The target is a predicted enzyme of the cupin superfamily from Serpentinimonas maccroryi, and the sequence shown may be just one domain of it. Its binding site is built mostly from strands and loops, with a mixture of acidic, basic and nonpolar side chains.

Target sequence: MSEHDLFRFGPLPSGEPELSRPRRDRRIAGLPLRQTWDLLDAPLQGARTFSTGLWRCEVGEWAIAFGPTEREVFTVLEGRCRIRRDDGSHVEAGPGQTIHIPPGFTGSFQVLEAVLKVYVIVE

The binder is a 115-residue nanobody, starting from this sequence: EVQLVESGGGLVQTGDSLRLSCAASGSLDDDAKMAWFRQAPGKQRELVARVKSSGRTLYADFAKVRFTISRDTAKQTVYLQMSSLRPEDTAVYYCAVSGSSWYYWGQGTQVTVSS

A model of the two together, with the target as the first chain:
Amino acid sequence: MSEHDLFRFGPLPSGEPELSRPRRDRRIAGLPLRQTWDLLDAPLQGARTFSTGLWRCEVGEWAIAFGPTEREVFTVLEGRCRIRRDDGSHVEAGPGQTIHIPPGFTGSFQVLEAVLKVYVIVE
Amino acid sequence: EVQLVESGGGLVQTGDSLRLSCAASGSLDDDAKMAWFRQAPGKQRELVARVKSSGRTLYADFAKVRFTISRDTAKQTVYLQMSSLRPEDTAVYYCAVSGSSWYYWGQGTQVTVSS
């Protein structure tokens, strides 16, 4: 997909995803398989990049630490998740709800019911 | 933690080729991306190229024709083959690794292209 094209995707992913699991030293619960369909990945000015796509994840939880210029907005299409802060509080999202994760954020990503999300990441 | 060591920089003439290498120590995420950035004096750091664990590549426009990124997953090493070098390619070249929400940077290697 060219970064200069107008295109539509979702709600269901198609094609082969990239597979991953959280690193052992970041894993809090479970051994969730993550599936990523990174549909656009484009350079921005300077050292920044833009990416968007679809993502599935099994039940589990792992630590996250966002870079100083890294930002994510995602909308849950299926399932339920929580973004937990270091103090134990959280923001939860189910289908149709959107979470913003700001630069420098530290905490965890918790999947309560297997998630399908659409994401946009600038970093 | 992850540490990155770049090598292969140096002083070359216009039209020469160079191959940069960057080896990562420590554990990488299995979805880790490896990339080269550069920063010329007085300019902002800019992406040169990035390669995903799948082998899929992304290039800045200035690099698409003359530069090739590749990686050796077993060695956790990323390479940048630079051809037809020009004085405007003079910069410090930085290796970077990112995975799920993390960036690690090398110390950089100087590339200087004389006319």

All structures and binding effects here are computed by a model, and none is measured. Residues are numbered sequentially along each chain, not by an antibody scheme. Every change is made in the binder, and each mutant is compared with the incumbent, the best design so far.

What does K52H+S54N+S100E, spanning the binder's CDR2 and CDR3 loops, do to the starting design?

Result: The mutant ranks about level with it. Position 52 trades a salt bridge to target D38 for a hydrogen bond to D41, and N54 settles against target E18. E100 pairs with the target's R26 and R34 and hydrogen-bonds to W62, while binder K33 loses its salt bridge to E123. Gains and losses may cancel, and the start remains the incumbent.

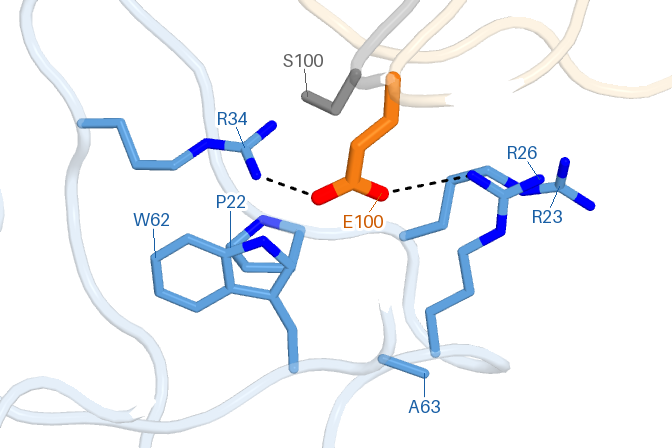
S100E near target R26, R34 and W62, with the old side chain in gray, the new one in orange and target residues in blue. The close-ups each come from a single predicted structure, whose polar contacts are dashed; only those that persist from model to model count as bonds in the text.

How does the model respond to D29E, which lengthens an acidic side chain in CDR1?

Result: Predicted binding is essentially unchanged. D29 lies against target R23 and forms a salt bridge with it. E29 still rests there but pairs with R26 instead, apparently an even exchange of one arginine for another.

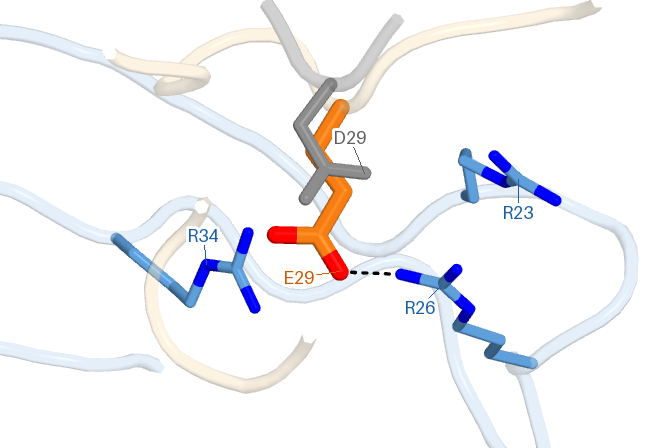
D29E with target R23, R26 and R34.

Does S27V, also in CDR1, make a difference?

Result: The calculation has no real preference. Position 27 hydrogen-bonds to target R23 through its backbone, which valine does just as serine did, so the hydroxyl seems dispensable.

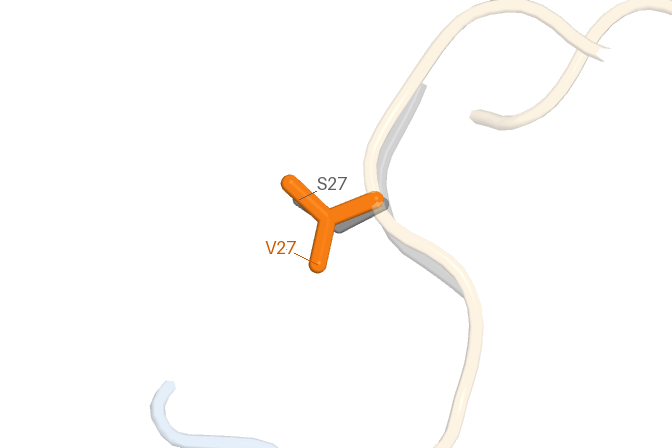
S27V, with no target residue close enough to be drawn.

What follows from Y59F, which removes a hydroxyl in CDR2?

Result: The ranking hardly moves. Y59 has no lasting contact with the target, and F59 only grazes P43. Binder R50 comes to lie against target D41, without evident benefit.

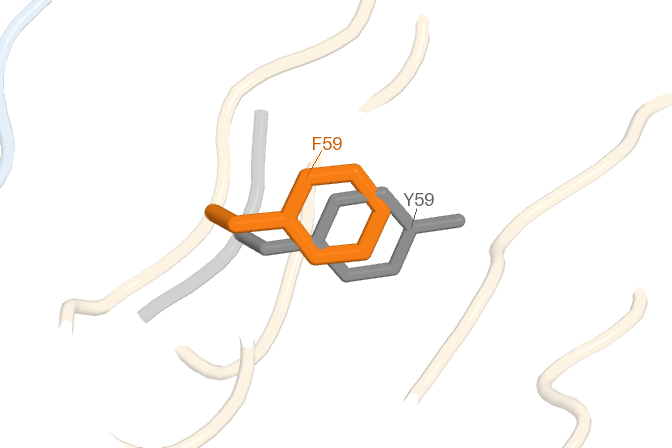
Y59F, with no target residue near enough to appear.

How does S54H fare in the same loop?

Result: It is predicted to bind about as well as the incumbent. The larger histidine reaches target E18, where serine made no steady contact. As with N54 earlier, touching this glutamate brings no visible gain.

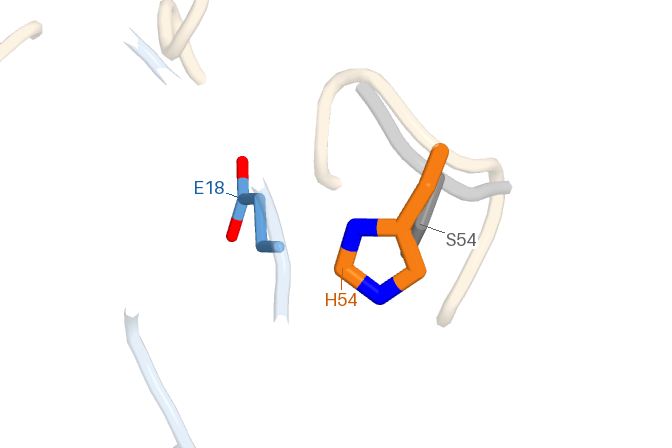
S54H beside target E18.

What happens when S100Y puts an aromatic ring into CDR3?

Result: The model finds binding no more or less likely. S100 has no regular partner, and tyrosine merely brushes target R26 and E70, so the added bulk probably buries little surface.

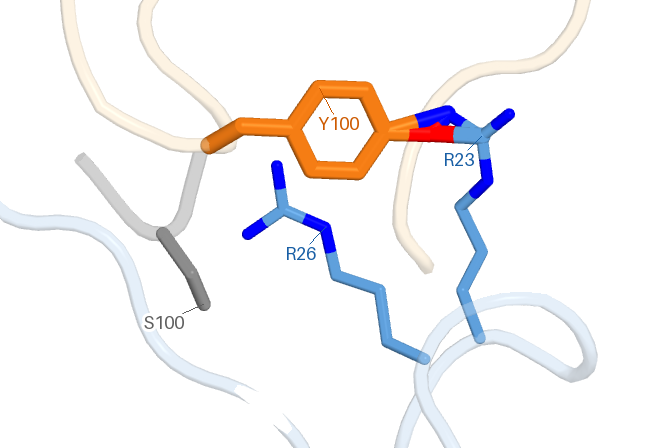
S100Y with target R23 and R26, the old binder laid onto the new pose.

And what if Y104S takes an aromatic ring out of CDR3?

Result: This mutant ranks alongside the incumbent. Y104 only skims target R23 and R26, and serine gives up even that. Binder D29 also loses its salt bridge to R23, suggesting that this particular pairing is not essential.

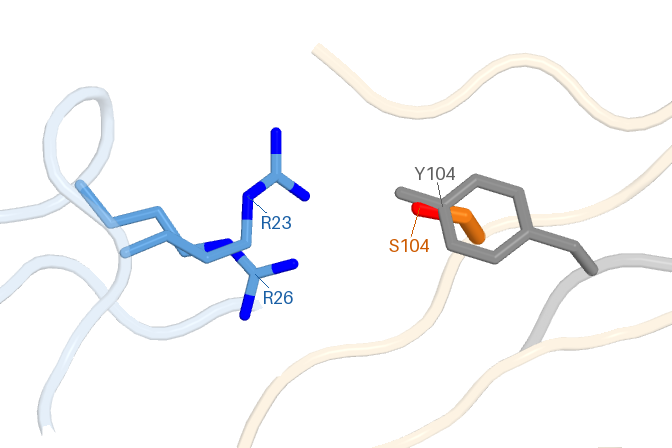
Y104S near target R23 and R26.

Where does D29Y, an aromatic in place of the CDR1 acid, leave the design?

Result: It is predicted to bind worse. Aspartate offered target R23 both close contact and an opposite charge, whereas the model cannot place the tyrosine mutant reliably. Losing the charge beside an arginine-rich patch is a plausible cause, though bulk could matter too. The change is dropped.

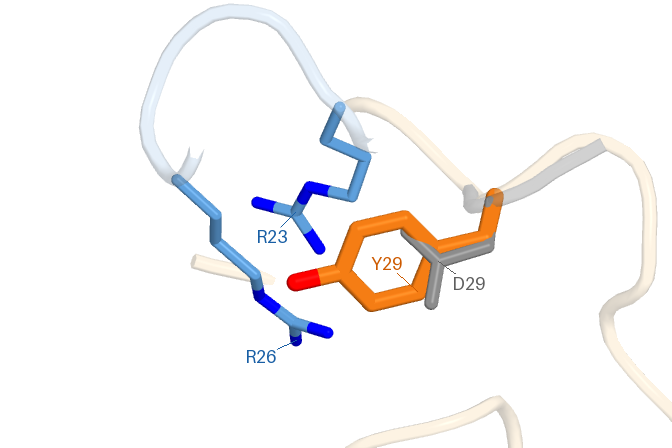
D29Y with target R23 and R26, the mutant laid onto the earlier design's pose.

What is the effect of S101G, which strips a side chain from CDR3?

Result: The predicted stability of the complex stays about the same. Serine rests against target F66, while glycine makes a main-chain hydrogen bond with the backbone of A65. One small contact seems to substitute for another.

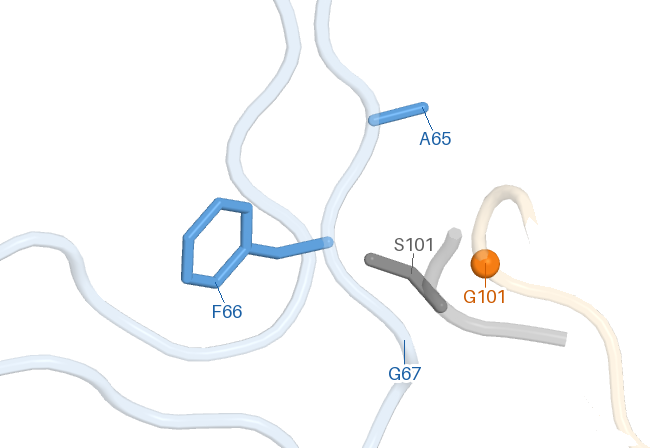
S101G with target A65, F66 and G67, the old binder laid onto the new pose.

How does D31N+R50S+S100H, with a change in each CDR, compare?

Result: It is neither favored nor disfavored. Position 31 moves from a faint contact with target S20 to a hydrogen bond with E18. Position 50 surrenders its salt bridge to D41 and only grazes A47, and H100 lightly touches E18, S20, R26 and R34. Elsewhere, binder W102 gains contact with target A63 and I64, and Y104 hydrogen-bonds to R23. These additions may offset the lost bridge, but the effects cannot be separated.

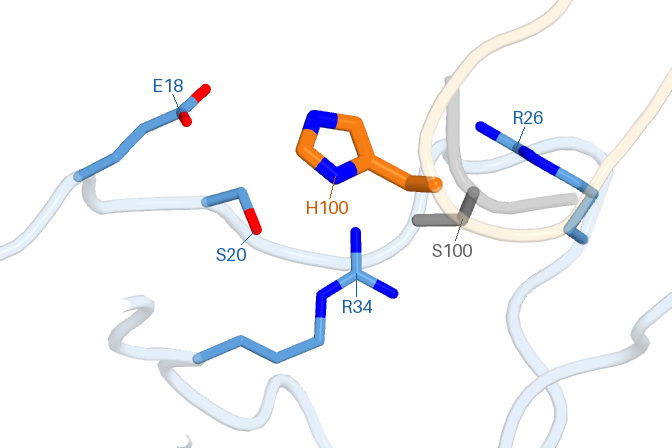
S100H among target E18, S20, R26 and R34.

What does the calculation make of D29L, a nonpolar residue of roughly aspartate's size?

Result: The mutant ranks lower and is set aside. The salt bridge to target R23 is no longer possible, and no dependable binding geometry emerges. Since leucine and tyrosine both fall behind while glutamate holds level, charge probably matters more than size here.

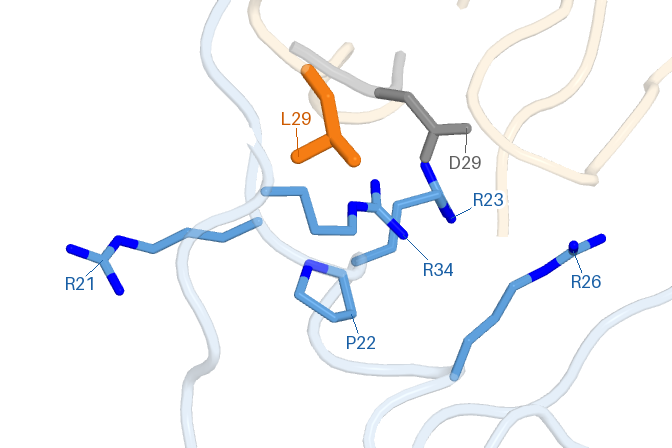
D29L near target R21, P22, R23, R26 and R34.

Does L58W, enlarging a hydrophobic residue in CDR2, shift the prediction?

Result: Its rank is much the same. Leucine lies against target P43, and tryptophan keeps that contact while extending to T49. There seems to be room for the ring but little reward for it.

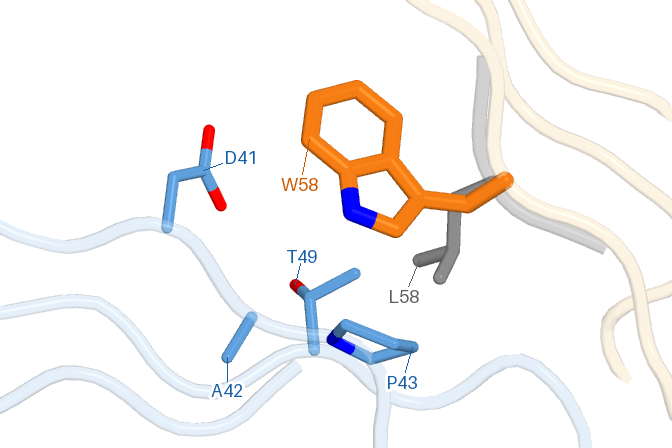
L58W with target D41, A42, P43 and T49, the old binder laid onto the new pose.

What about L58I, which moves the branch point of that side chain?

Result: Predicted binding again holds steady. Isoleucine retains target P43 and also touches D41. Each hydrophobic residue tried here covers the proline, so exact shape appears unimportant. The starting design is still the incumbent.

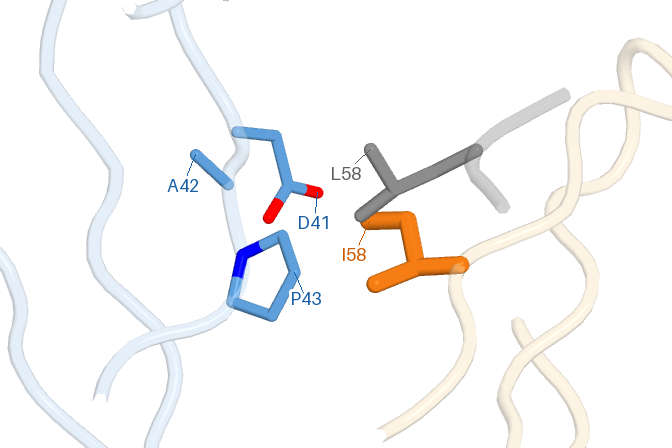
L58I beside target D41, A42 and P43.

What comes of S98K+G99D+S101T, all within CDR3?

Result: The mutant is predicted to bind better and becomes the incumbent. Neither S98 nor G99 had a steady partner. Now K98 forms salt bridges with target E70 and E123, while D99 pairs with R23 and hydrogen-bonds through its backbone to R26. T101 keeps the F66 contact and adds a hydrogen bond to the backbone of A65.

CDR1 adjusts as well: binder D29 exchanges its salt bridge with R23 for a hydrogen bond to that residue's backbone, and both D29 and D31 pair with target R34. Matching each charged patch with its opposite is a likely source of the gain, although no single change can be credited. All three are carried forward.

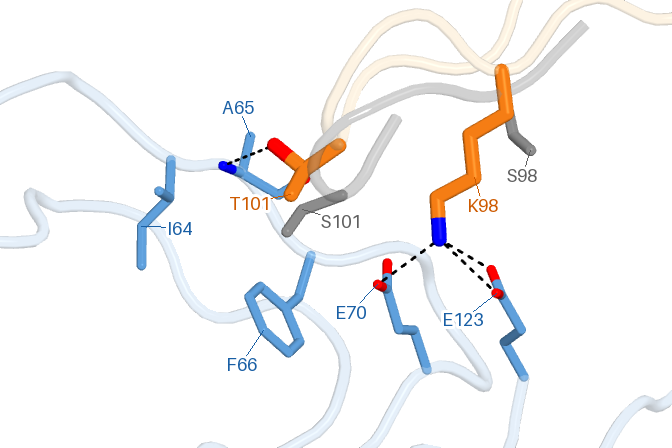
S101T and S98K with target I64, A65, F66, E70 and E123.

On this new background, what does D30E do in CDR1?

Result: It ranks about even with the incumbent and is not kept. Glutamate preserves the contact with target S20 and reaches the backbone of R21 with a hydrogen bond. Binder Y103 meanwhile loses its hydrogen bond to E123, perhaps balancing the addition.

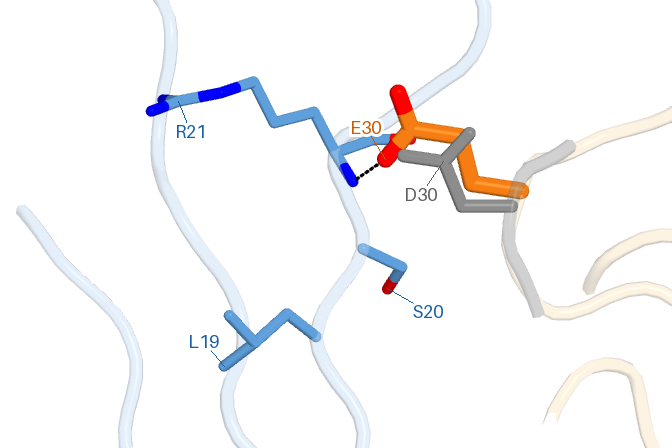
D30E with target L19, S20 and R21.

How does D29E behave alongside the altered CDR3?

Result: The change is predicted to stabilize the complex, and this mutant takes over as incumbent. E29 keeps aspartate's contacts with target R23 and R34, adds a salt bridge to R26 and lies against P22. Binder S27 closes against R23, and R50 gains contact with T49 and a bridge to E123, while the binder's D31 and K52 lose their bridges to R34 and E18, respectively.

The same change was neutral in the starting design. A possible explanation is that, with D99 now pairing with R23, the longer acid can span R26 and R34 instead of simply swapping partners. A neutral change can be worth revisiting once its surroundings differ.

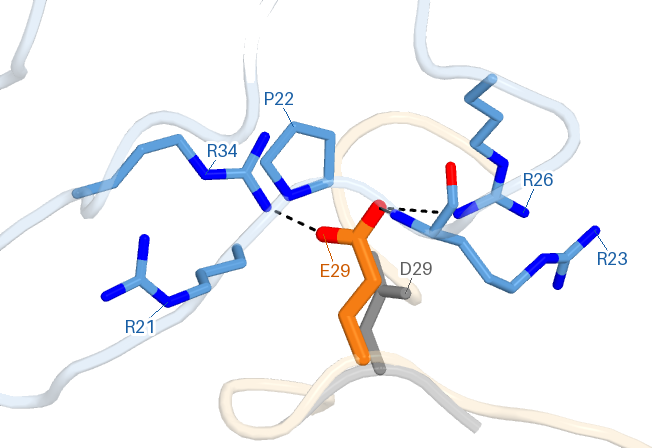
D29E among target R21, P22, R23, R26 and R34.

What happens with K52R, one basic residue for another in CDR2?

Result: The mutant ranks far higher and is the new incumbent. Lysine at this stage touches target E18, D38 and D41 but forms salt bridges only with the aspartates. Arginine keeps those and bridges to E18 too, and binder K33 regains its pairing with E123. The broad guanidinium group can donate hydrogen bonds in several directions, which probably suits this acidic cluster better than lysine's compact amine. Histidine, tried earlier with other changes, made only a hydrogen bond to D41.

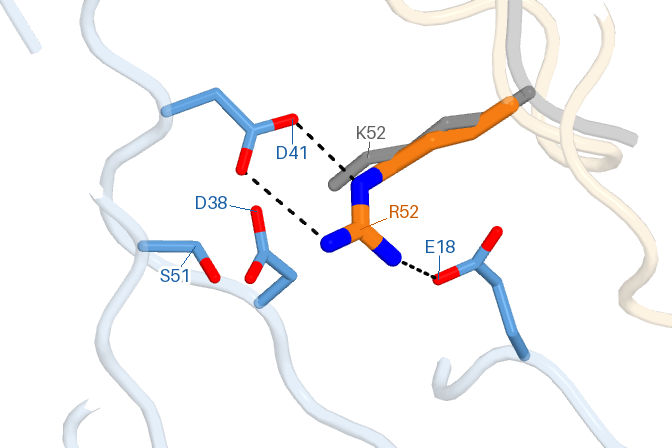
K52R with target E18, D38, D41 and S51.

How is S27W+D31N+W102E, spread over CDR1 and CDR3, judged?

Result: By the model, it is far less likely to bind, so the incumbent stays. W27 loses the backbone hydrogen bond to target R23 and only skims R23 and R24. N31 still touches S20 but no longer hydrogen-bonds to it. E102 gains a salt bridge to R26 at the expense of tryptophan's broad contact with R26, A63, I64 and A65.

Binder E29 also loses its hold on P22 and the R23 backbone, and S53 loses a hydrogen bond to E18. New hydrogen bonds from binder S54 to E18 and Y104 to R23 evidently do not compensate. Losing the tryptophan surface and disturbing CDR1 are both plausible causes, and this mutant cannot distinguish them.

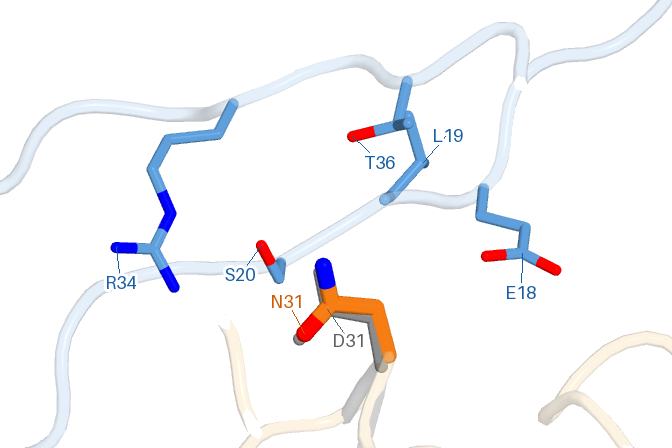
D31N near target E18, L19, S20, R34 and T36.

What does S53G+S100K+Y103L, in CDR2 and CDR3, bring?

Result: The calculation strongly disfavors it, and it is not adopted. G53 gives up serine's side-chain and backbone hydrogen bonds to target E18, and L103 loses tyrosine's hydrogen bond to E123. Where S100 only brushed R26 and R34, K100 presses a positive charge against R34. Repulsion would fit the earlier tolerance of glutamate, tyrosine and histidine at this position, but the lost hydrogen bonds may share the blame.

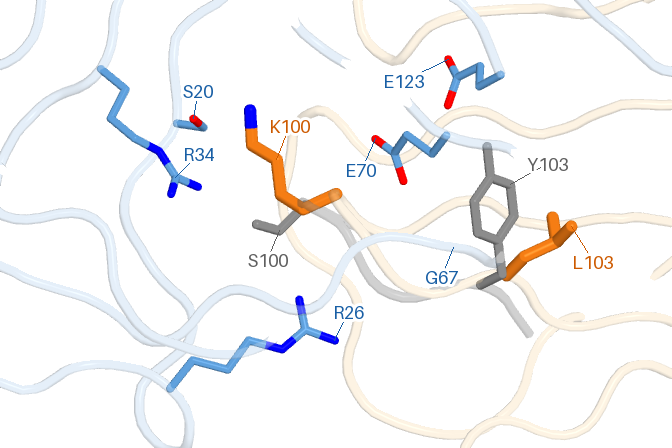
S100K and Y103L with target S20, R26, R34, G67, E70 and E123.

The best design overall is the start plus D29E+K52R+S98K+G99D+S101T. It ranks far higher than the starting nanobody, and the model is confident in its predicted interface.

Final sequence: EVQLVESGGGLVQTGDSLRLSCAASGSLEDDAKMAWFRQAPGKQRELVARVRSSGRTLYADFAKVRFTISRDTAKQTVYLQMSSLRPEDTAVYYCAVKDSTWYYWGQGTQVTVSS

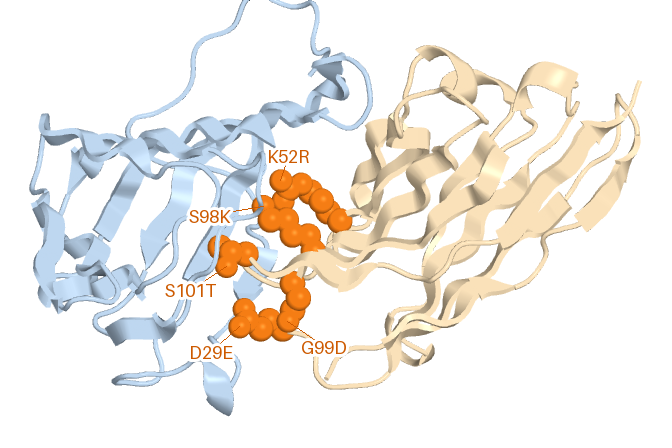
The whole final complex, with the target in pale blue, the binder in pale orange and side chains that differ from the start as orange spheres.

For this target, the predictions favor a binder that matches charge patch by patch. The target's R23, R26 and R34 call for acids, supplied by glutamate at binder position 29 and aspartate at 99. Its E18, D38 and D41 cluster is best met by arginine at 52, with R50, S53 and R56 alongside. Its E70 and E123 are met by lysine at 98, with K33, R50 and Y103 also engaging E123. The evidence is most direct for positions 29 and 52, since 98, 99 and 101 improved the ranking only as a group.

Around these charges, the favored design lays T101 and W102 over the target stretch from A63 to F66 and keeps a hydrophobic residue at 58 against P43. Its framework residues F37, E46 and L47 meet target G46 and A47, though they are never varied. Extra bulk at 54, 58 or 100 brings no predicted gain.

The predictions argue against leucine or tyrosine in place of the acid at 29. More tentatively, because these changes come in combinations, they warn against tryptophan at 27, lysine at 100 beside target R34, replacing W102 with an acid, and removing the hydrogen bonds made by D31, S53 and Y103.